Engineer: The target is (S)-benzoin forming benzil reductase, possibly just one domain of it. Where does our nanobody sit?

Analyst: On a site combining helices, a glycine-rich loop near the start of the chain, and neighbouring loops. All structures and binding effects here are computed estimates that experiments would have to confirm.

Engineer: Here is the target: MNYLIITGGTRGLGEEIVKSFAKEDTHIISIARGENQELQALVEARGGKFTPIQFDLADIEKVENLMEEVFHRIDKKSANSIHLVNNAGIVAPIKPIERCEAEEIIKSQHVNLVAPMLMISSFCKMTASLHCEKRVINVSSGAAKRPIFGWSSYGSSKAGLDLFSQGAALDQEKTEHPVKVLSFYPGIMDTDMQAEIRSSAKEDFINVETFQNYKEEGKLLPPKQVAEVVVQLLETDSFPNGEVVAVQDYL

And the starting nanobody: DVQLVESGGGLVQAGGSLRLSCAASGFTIYEATMYWGRQAPGKGREWVSGIFAGGDETAYASSVKGRFTISRDNAKNTLYLQMNNLKPEDTALYYCVKRGYGGDGYGSDGPVQDYWGQGTQVTVSS

Folding the sequences together gives this model.
């Protein structure tokens, strides 16, 4: 049995990762606030298992209990692989720092950074004695590399996630059965998240026209293509442990 | 504005067939994941069948698999549900649904929600 624990698996890139991973001898544990029963039915039709868990990642104080629930669904002794994809994220707030509400900033950091940190910590604890393949892919963004007007919350959360991914990989190298961790830049995809960015007012996000032009010029990556790279990275013999990788390096 | 208008419901004897239609406006149906839901009297809403955005992939509830077929006509911007070998337990108010923005509950400002039509009644007599 090959297990995939994925956040944000019901839409966009997450949905395509689930579709690309699903086959016989797979068990997908999907963590999301909403439902996607057509996705569950598709996974089951391919001979896989799909376990939806409704959860709000902003509830960071409950993440450890969530991970206990997740691992009750995993037969650790017979598992061939156990993987975690931290895919869920929010791009809001998209506006200058003086116009952000405190709760928006806090929620951004909780969903994009703190919840993944807690999930990775619990994953490492709960798999420490297991000999199977154990991999974590954290979906990050090129926005982590430099400041972008109106995106201080998002960019900082992803920069923090990149550094945390590198640190977790380093710590795990000192263990007998290491979890391998990378941070992944998915590029600019045709998703609802990108549509949200393109709907920003110019005074809130000066670069909005650049992103509108990406859509108009056909430069957006198909989420299916990006998801196939993620699944390739989960299954490769040469996982780039401790690295920050970009989808463009695998196209 | 997103609008979904269902039609094609009615009274049919067990073993019969109906075809439901959903005229969509305010968006391009090919670019959205669409599904049919239903609600029997005194029961909660039940997912019936879905068709994924950007392709022909479909999915079915076990209770309708092999009897129901979901499809769409992109030129008419219309979703269909062909229902064959109908049973009394298929009696319900049937809804056309557009899967909402950010269905995992994360993404843009505002609530993540699906867009529901008003429904069309299907009644299967024994």
């Amino acid at each position: 049995m090959n297990y995939l624990i994925i956040t944000g698996g019901t839409r966009g890139l997450g949905e395509e990762i689930v579709k690309s991973f699903a086959k016989e001898d797979t068990h997908i544990i999907s963590i999301a606030r909403g439902e996607n029963q057509e996705l569950q039915a598709l996974v089951e039709a391919r001979g896989g298992k799909f376990t939806p868990i409704q959860f709000d990642l902003a509830d960071i104080e409950k993440v450890e209990n969530l991970m206990e629930e997740v691992f009750h669904r995993i037969d650790k002794k017979s598992a061939n692989s156990i993987h975690l994809v931290n895919n869920a994220g929010i791009v809001a707030p998209i506006k200058p720092i003086e116009r952000c509400e405190a709760e928006e900033i806090i929620k951004s950091q909780h969903v994009n950074l703190v919840a993944p940190m807690l999930m990775i910590s619990s994953f490492c604890k709960m798999t420490a004695s297991l000999h199977c393949e154990k991999r974590v892919i954290n979906v990050s963004s090129g926005a982590a590399k430099r400041p972008i007007f109106g995106w201080s919350s998002y960019g900082s959360s992803k920069a923090g996630l990149d550094l945390f991914s590198q640190g977790a990989a380093l710590d795990q190298e000192k263990t007998e059965h290491p979890v391998k961790v990378l941070s992944f830049y998915p590029g600019i995809m045709d998703t609802d998240m990108q549509a949200e960015i393109r709907s920003s007012a110019k005074e809130d996000f000066i670069n909005v026209e650049t992103f509108q032009n990406y859509k108009e010029e056909g430069k957006l990556l198909p989420p299916k293509q990006v998801a196939e790279v993620v699944v390739q990275l989960l299954e490769t013999d040469s996982f780039p442990n401790g690295e920050v990788v970009a989808v463009q390096d695998y196209l | 504005d997103v609008q979904l208008v269902e039609s094609g419901g009615g009274l049919v004897q067990a073993g019969g067939s109906l075809r439901l239609s959903c005229a969509a406006s305010g968006f391009t149906i090919y670019e959205a994941t669409m599904y049919w839901g239903r609600q029997a009297p005194g029961k909660g809403r039940e997912w019936v069948s879905g068709i994924f955005a950007g392709g022909d992939e479909t999915a079915y509830a076990s209770s309708v698999k092999g009897r129901f077929t979901i499809s769409r006509d992109n030129a008419k911007n219309t979703l269909y549900l062909q229902m064959n070998n109908l049973k009394p337990e298929d009696t319900a108010l049937y809804y056309c649904v557009k899967r909402g923005y950010g269905g995992d509950g994360y993404g843009s400002d505002g609530p993540v929600q699906d867009y529901w039509g008003q429904g069309t009644q299907v009644t299967v007599s024994s």

Numbering is sequential along each chain, without an antibody scheme. Each step is compared with the parent, the best design so far. What about arginine 99 to methionine, in CDR3?

Analyst: Arg99 forms a salt bridge with target Glu38, hydrogen-bonds to the Glu35 backbone and packs against Arg11 despite their like charges. Predicted affinity falls sharply, and no reliable pose emerges. Losing the salt bridge probably outweighs any relief from repulsion.

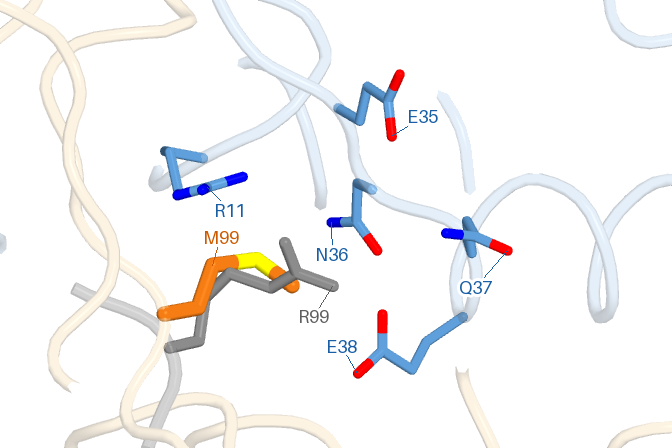
Arginine 99 to methionine near target Arg11, Glu35 and Glu38, with the old side chain gray, the new one orange and target residues blue. Each close-up shows one of several predicted models, with close polar atoms joined by dashes; only those that persist from model to model count as bonds in the text.

Engineer: And alanine 59 to histidine with tyrosine 106 to isoleucine?

Analyst: Ala59 rests on target Glu38. Tyr106 hydrogen-bonds to target Asp56 and packs against Arg33, Leu57, Ile90 and Val111. The pair brings a steep fall in predicted affinity and an uncertain pose. Crowding by histidine or loss of the tyrosine ring could be responsible.

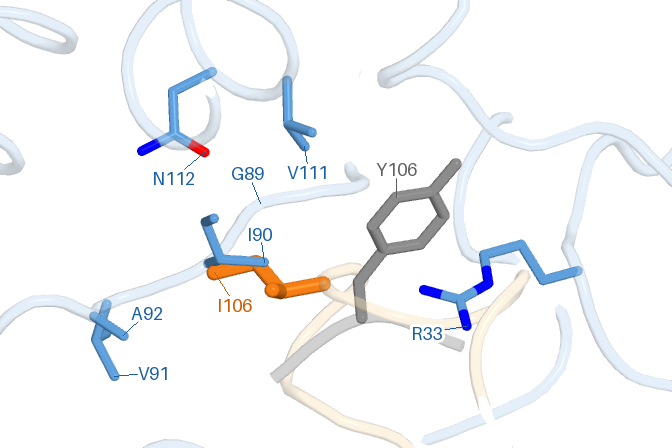
Tyrosine 106 to isoleucine, overlaid on the parent's pose, near target Arg33, Ile90 and Val111.

Engineer: What does glutamate 57 to glutamine do?

Analyst: This CDR2 glutamate pairs with target Lys19 and Arg46 and leans on Leu42. Predicted affinity falls, with no dependable placement. Glutamine is similar in size but neutral, so the charge seems to matter.

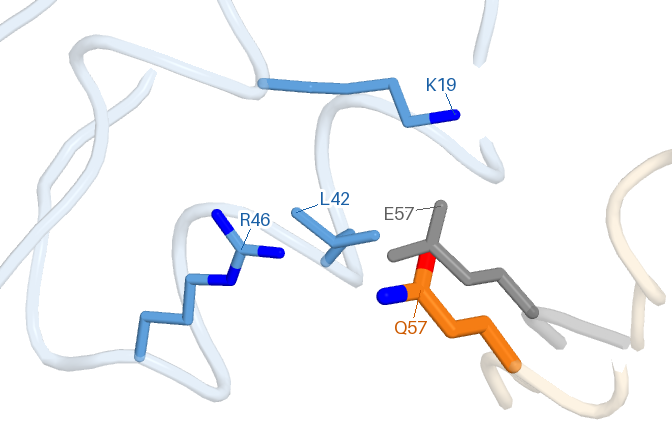
Glutamate 57 to glutamine beside target Lys19, Leu42 and Arg46.

Engineer: Suppose we combine phenylalanine 52 to threonine with glutamate 57 to aspartate.

Analyst: Phe52 lies against target Glu15, Glu38, Leu39 and Leu42, near Glu57's salt bridges. Predicted affinity falls a long way, and the pose is unresolved. Threonine covers less surface and aspartate has less reach, but their effects can't be separated.

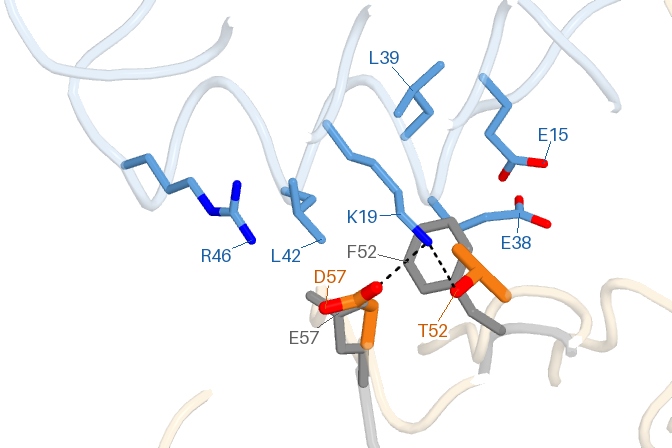
Phenylalanine 52 to threonine and glutamate 57 to aspartate, with target Lys19, Leu39, Leu42 and Arg46.

Engineer: How about phenylalanine 52 to leucine alone?

Analyst: That replaces the ring covering those target leucines and glutamates. There is a large fall in predicted affinity, without a trustworthy pose. Hydrophobicity alone apparently isn't enough, and the flat ring's shape may be needed.

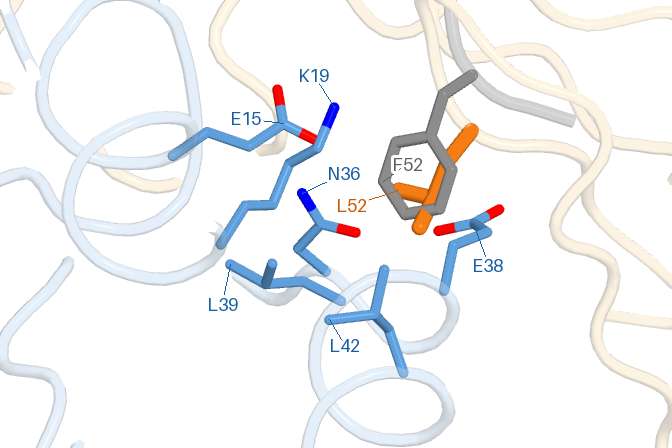
Phenylalanine 52 to leucine among target Glu15, Glu38, Leu39 and Leu42.

Engineer: And phenylalanine 52 to aspartate with glycine 103 to glutamine?

Analyst: Phe52 has the same packing, while Gly103 makes no lasting contact. Predicted affinity falls heavily, leaving no clear pose. An acid between target Glu15 and Glu38 would plausibly be repelled, though the glutamine could contribute too.

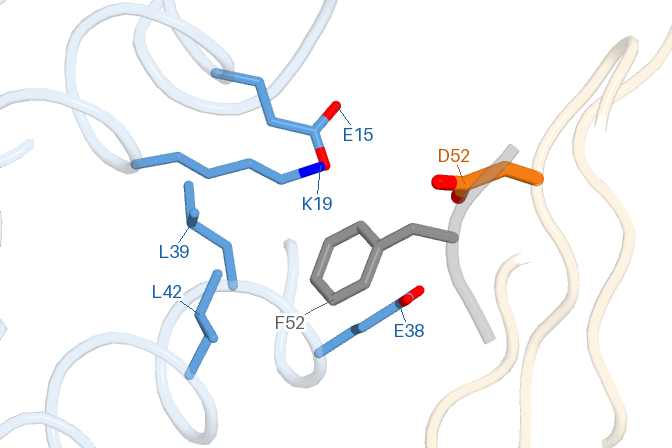
Phenylalanine 52 to aspartate near target Glu15, Glu38 and Leu42.

Engineer: What about just glycine 103 to asparagine?

Analyst: The glycine has no regular partner on the target. Predicted affinity holds about level, so the parent stays. Asparagine only grazes target Gly89, Ile90, Asp192 and Glu196, probably too lightly to matter.

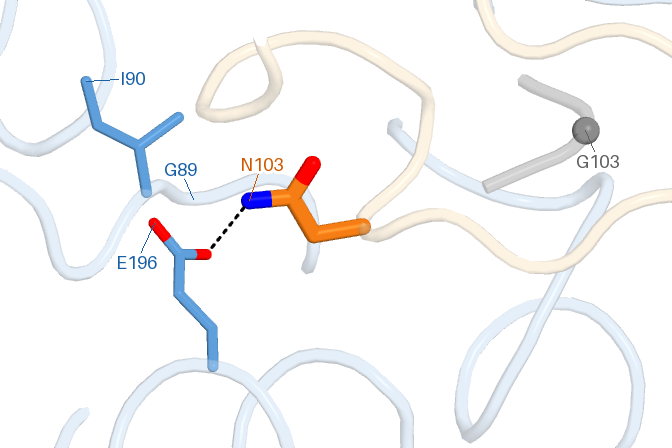
Glycine 103 to asparagine near target Gly89, Ile90 and Glu196, with the parent overlaid on the new pose.

Engineer: How does arginine 99 to tryptophan fare?

Analyst: It replaces the partner of target Glu38 and the Glu35 backbone. Predicted affinity falls steeply, and the binder can't be placed reliably. The bulky ring presumably cannot substitute for a positive charge.

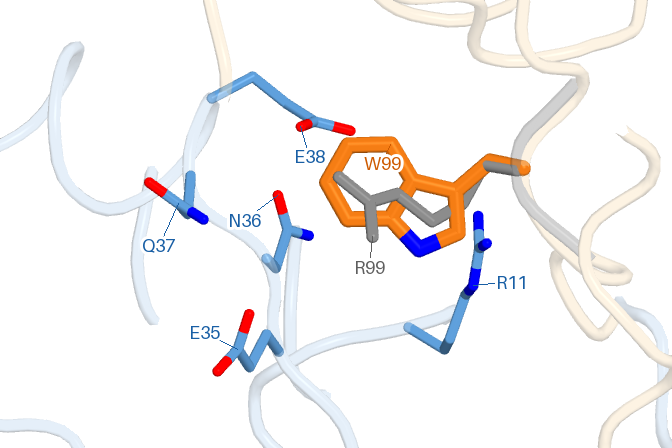
Arginine 99 to tryptophan, overlaid on the parent's pose, near target Arg11, Glu35 and Glu38.

Engineer: Glycine 50 to leucine?

Analyst: Gly50, in CDR2, just brushes target Glu38. The fall in predicted affinity is large, and the pose is uncertain. Binder Thr33, Trp47, Phe52 and Ala59 already surround that glutamate, so there may be no room for leucine.

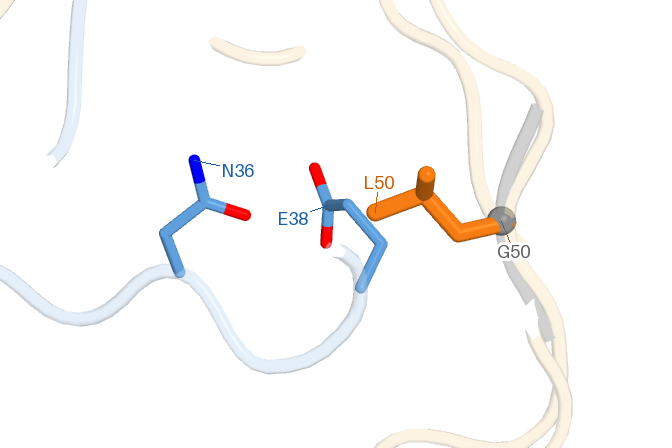
Glycine 50 to leucine, overlaid on the parent's pose, near target Asn36 and Glu38.

Engineer: What happens with arginine 99 to valine?

Analyst: The arginine reaches target Arg11, Glu35 and Glu38. With valine, predicted affinity falls far below the parent's, again without a credible pose. Uncharged replacements of very different sizes all lose, which points to the arginine's charge and hydrogen bonding.

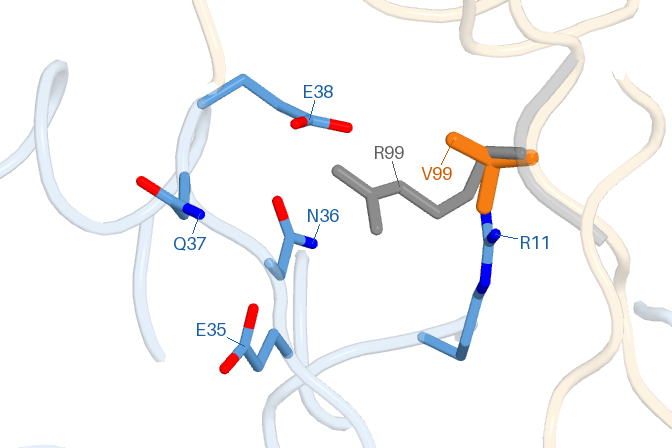
Arginine 99 to valine, overlaid on the parent's pose, near target Arg11, Glu35 and Glu38.

Engineer: And serine 108 to glutamate?

Analyst: Ser108, in CDR3, has no consistent target contact. Predicted affinity is essentially unchanged, and the mutation isn't kept. Glutamate skims target Arg33 without forming a salt bridge, which may be why its charge adds little.

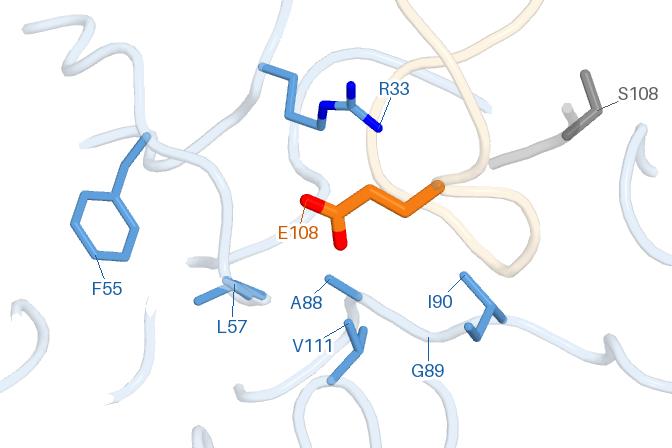
Serine 108 to glutamate near target Arg33 and Ile90, with the parent overlaid on the new pose.

Engineer: What about glycine 107 to isoleucine?

Analyst: Gly107 lightly touches target Gly89 and Ile90. Predicted affinity rises, making this the new parent. Isoleucine only brushes target Arg33, so the contacts don't explain the gain. Replacing a flexible glycine might restrain the loop.

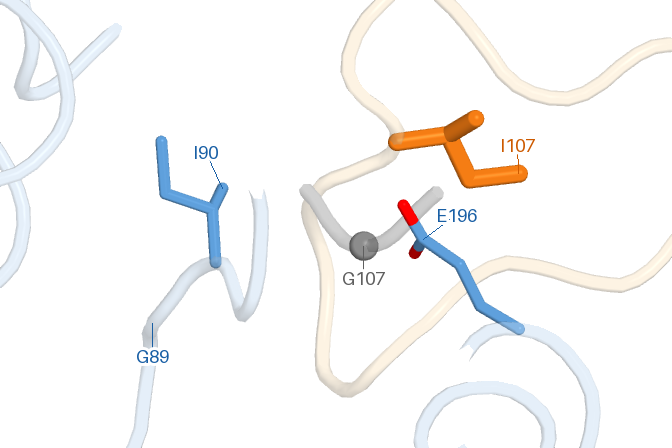
Glycine 107 to isoleucine near target Gly89, Ile90 and Glu196.

Engineer: On that parent, tyrosine 106 to aspartate?

Analyst: Here Tyr106 packs against target Arg33, Asp56, Leu57, Ala88, Ile90 and Val111, and hydrogen-bonds to the Leu57 backbone. Predicted affinity falls. Aspartate makes only glancing contact with target Gly89, Ile90 and Asp192, suggesting that a small acid cannot fill this partly hydrophobic pocket.

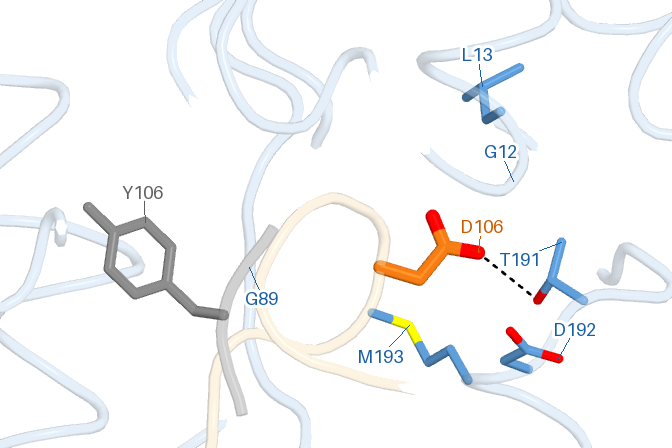
Tyrosine 106 to aspartate near target Gly89, Asp192 and Met193, with the parent overlaid on the new pose.

Engineer: And serine 108 to asparagine?

Analyst: In this parent, Ser108 grazes target Glu196. The mutation gives a rise in predicted affinity and is carried forward. The pose shifts, with Asn108 packing on target Gly8, Arg11 and Asn87 and hydrogen-bonding to Asn87 and the Leu13 backbone. Binder Asp104 gains a salt bridge with target Arg33, Gly105 a backbone hydrogen bond with target Val91, and Tyr106 packing on target Lys107. The amide probably anchors CDR3, though the benefit may be spread along the loop.

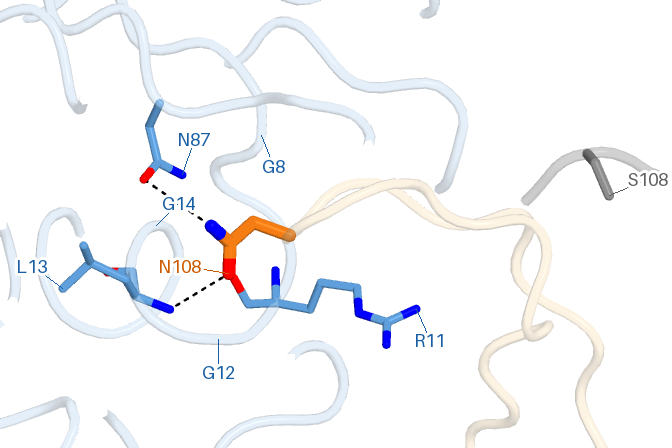
Serine 108 to asparagine near target Gly8, Arg11, Leu13 and Asn87, with the parent overlaid on the new pose.

Engineer: What about glycine 102 to leucine together with proline 111 to isoleucine?

Analyst: Gly102 has no stable contact, and Pro111 rests on target Arg33. Predicted affinity rises, and both mutations join the parent. Leu102 finds no steady partner either, while Ile111 keeps the Arg33 packing. Binder Asn108 adds a hydrogen bond to the target's Asn87 backbone, and binder Val112 leaves target Gly34. The loop may settle better, but neither mutation can be credited alone.

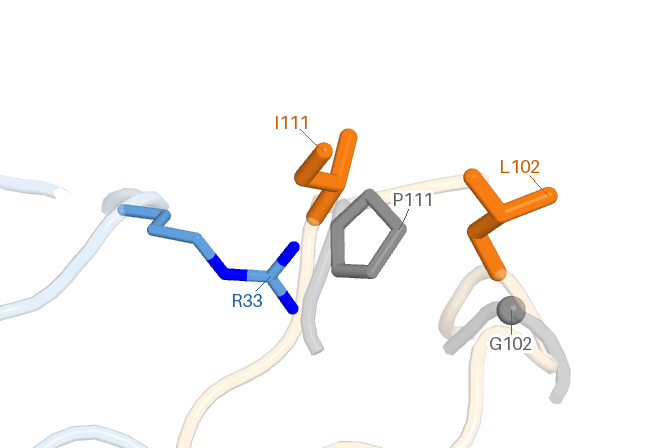
Proline 111 to isoleucine and glycine 102 to leucine, with target Arg33.

Engineer: And isoleucine 107 to methionine with asparagine 108 to aspartate?

Analyst: Ile107 now packs on target Gly89, Ile90, Val91, Tyr154 and Met193, with a backbone hydrogen bond to Gly89. Asn108 bonds to target Leu13 and Asn87. Predicted affinity falls, so the parent stands. Methionine keeps most contacts but loses Ile90. Aspartate gains hydrogen bonds with target Thr10 and Gly14 but loses the one to the Asn87 backbone. Poorer packing or the cost of burying a charge could explain it.

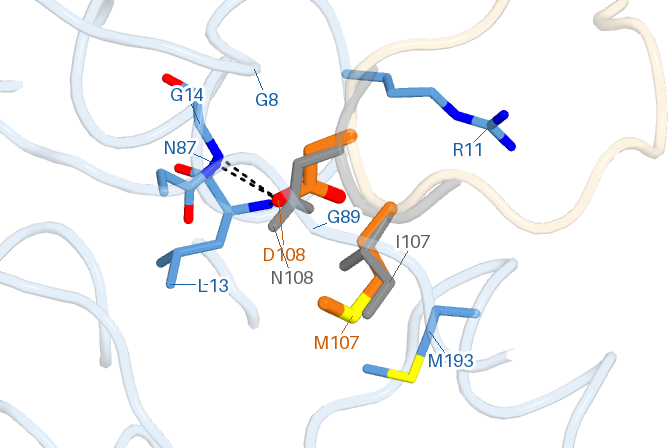
Asparagine 108 to aspartate and isoleucine 107 to methionine, with target Leu13, Gly14, Asn87, Gly89 and Met193.

Engineer: What does phenylalanine 52 to tyrosine do?

Analyst: Phe52 currently sits against target Glu15, Lys19, Glu38, Leu39 and Leu42. Adding the hydroxyl makes predicted affinity fall sharply, and no convincing pose remains. Together with the leucine result, this suggests a close fit that tolerates neither a different shape nor an extra polar tip.

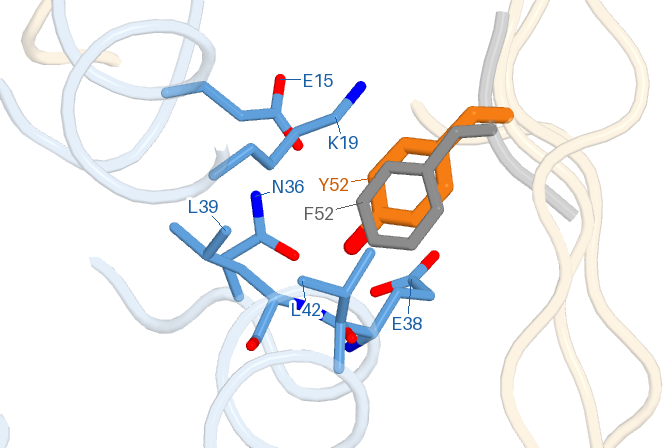
Phenylalanine 52 to tyrosine among target Glu15, Lys19, Glu38, Leu39 and Leu42.

Engineer: Which design is best overall?

Analyst: The one carrying glycine 102 to leucine, glycine 107 to isoleucine, serine 108 to asparagine and proline 111 to isoleucine. Its predicted affinity is far above the start's, and its interface is modelled with confidence.

Its sequence is: DVQLVESGGGLVQAGGSLRLSCAASGFTIYEATMYWGRQAPGKGREWVSGIFAGGDETAYASSVKGRFTISRDNAKNTLYLQMNNLKPEDTALYYCVKRGYLGDGYINDGIVQDYWGQGTQVTVSS

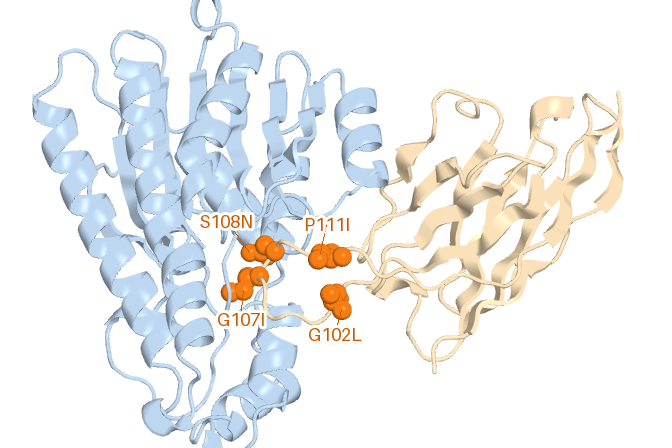
The final complex, with the target pale blue, the binder pale orange and side chains that differ from the start as orange spheres.

Engineer: So what does this target want from a binder?

Analyst: At the helical patch, the predictions favor keeping binder Arg99 opposite target Glu38, Glu57 between target Lys19 and Arg46, and Phe52 over target Leu39 and Leu42. Binder Thr33, Trp47 and Ala59 complete the packing around that target glutamate.

Along CDR3, they favor Tyr106 against target Ile90 and Val111, a branched hydrophobic Ile107 against target Val91, Tyr154 and Met193, and the neutral amide of Asn108 bonding to target Leu13 and Asn87. Binder Asp104 and Asp109 pair with target Arg33, though neither is tested by mutation. Leu102 and Ile111 are supported only as a pair.

On the binder, the predictions argue against neutralizing Arg99 or Glu57, altering the Phe52 ring, adding bulk at Gly50, or putting a small acid in place of Tyr106.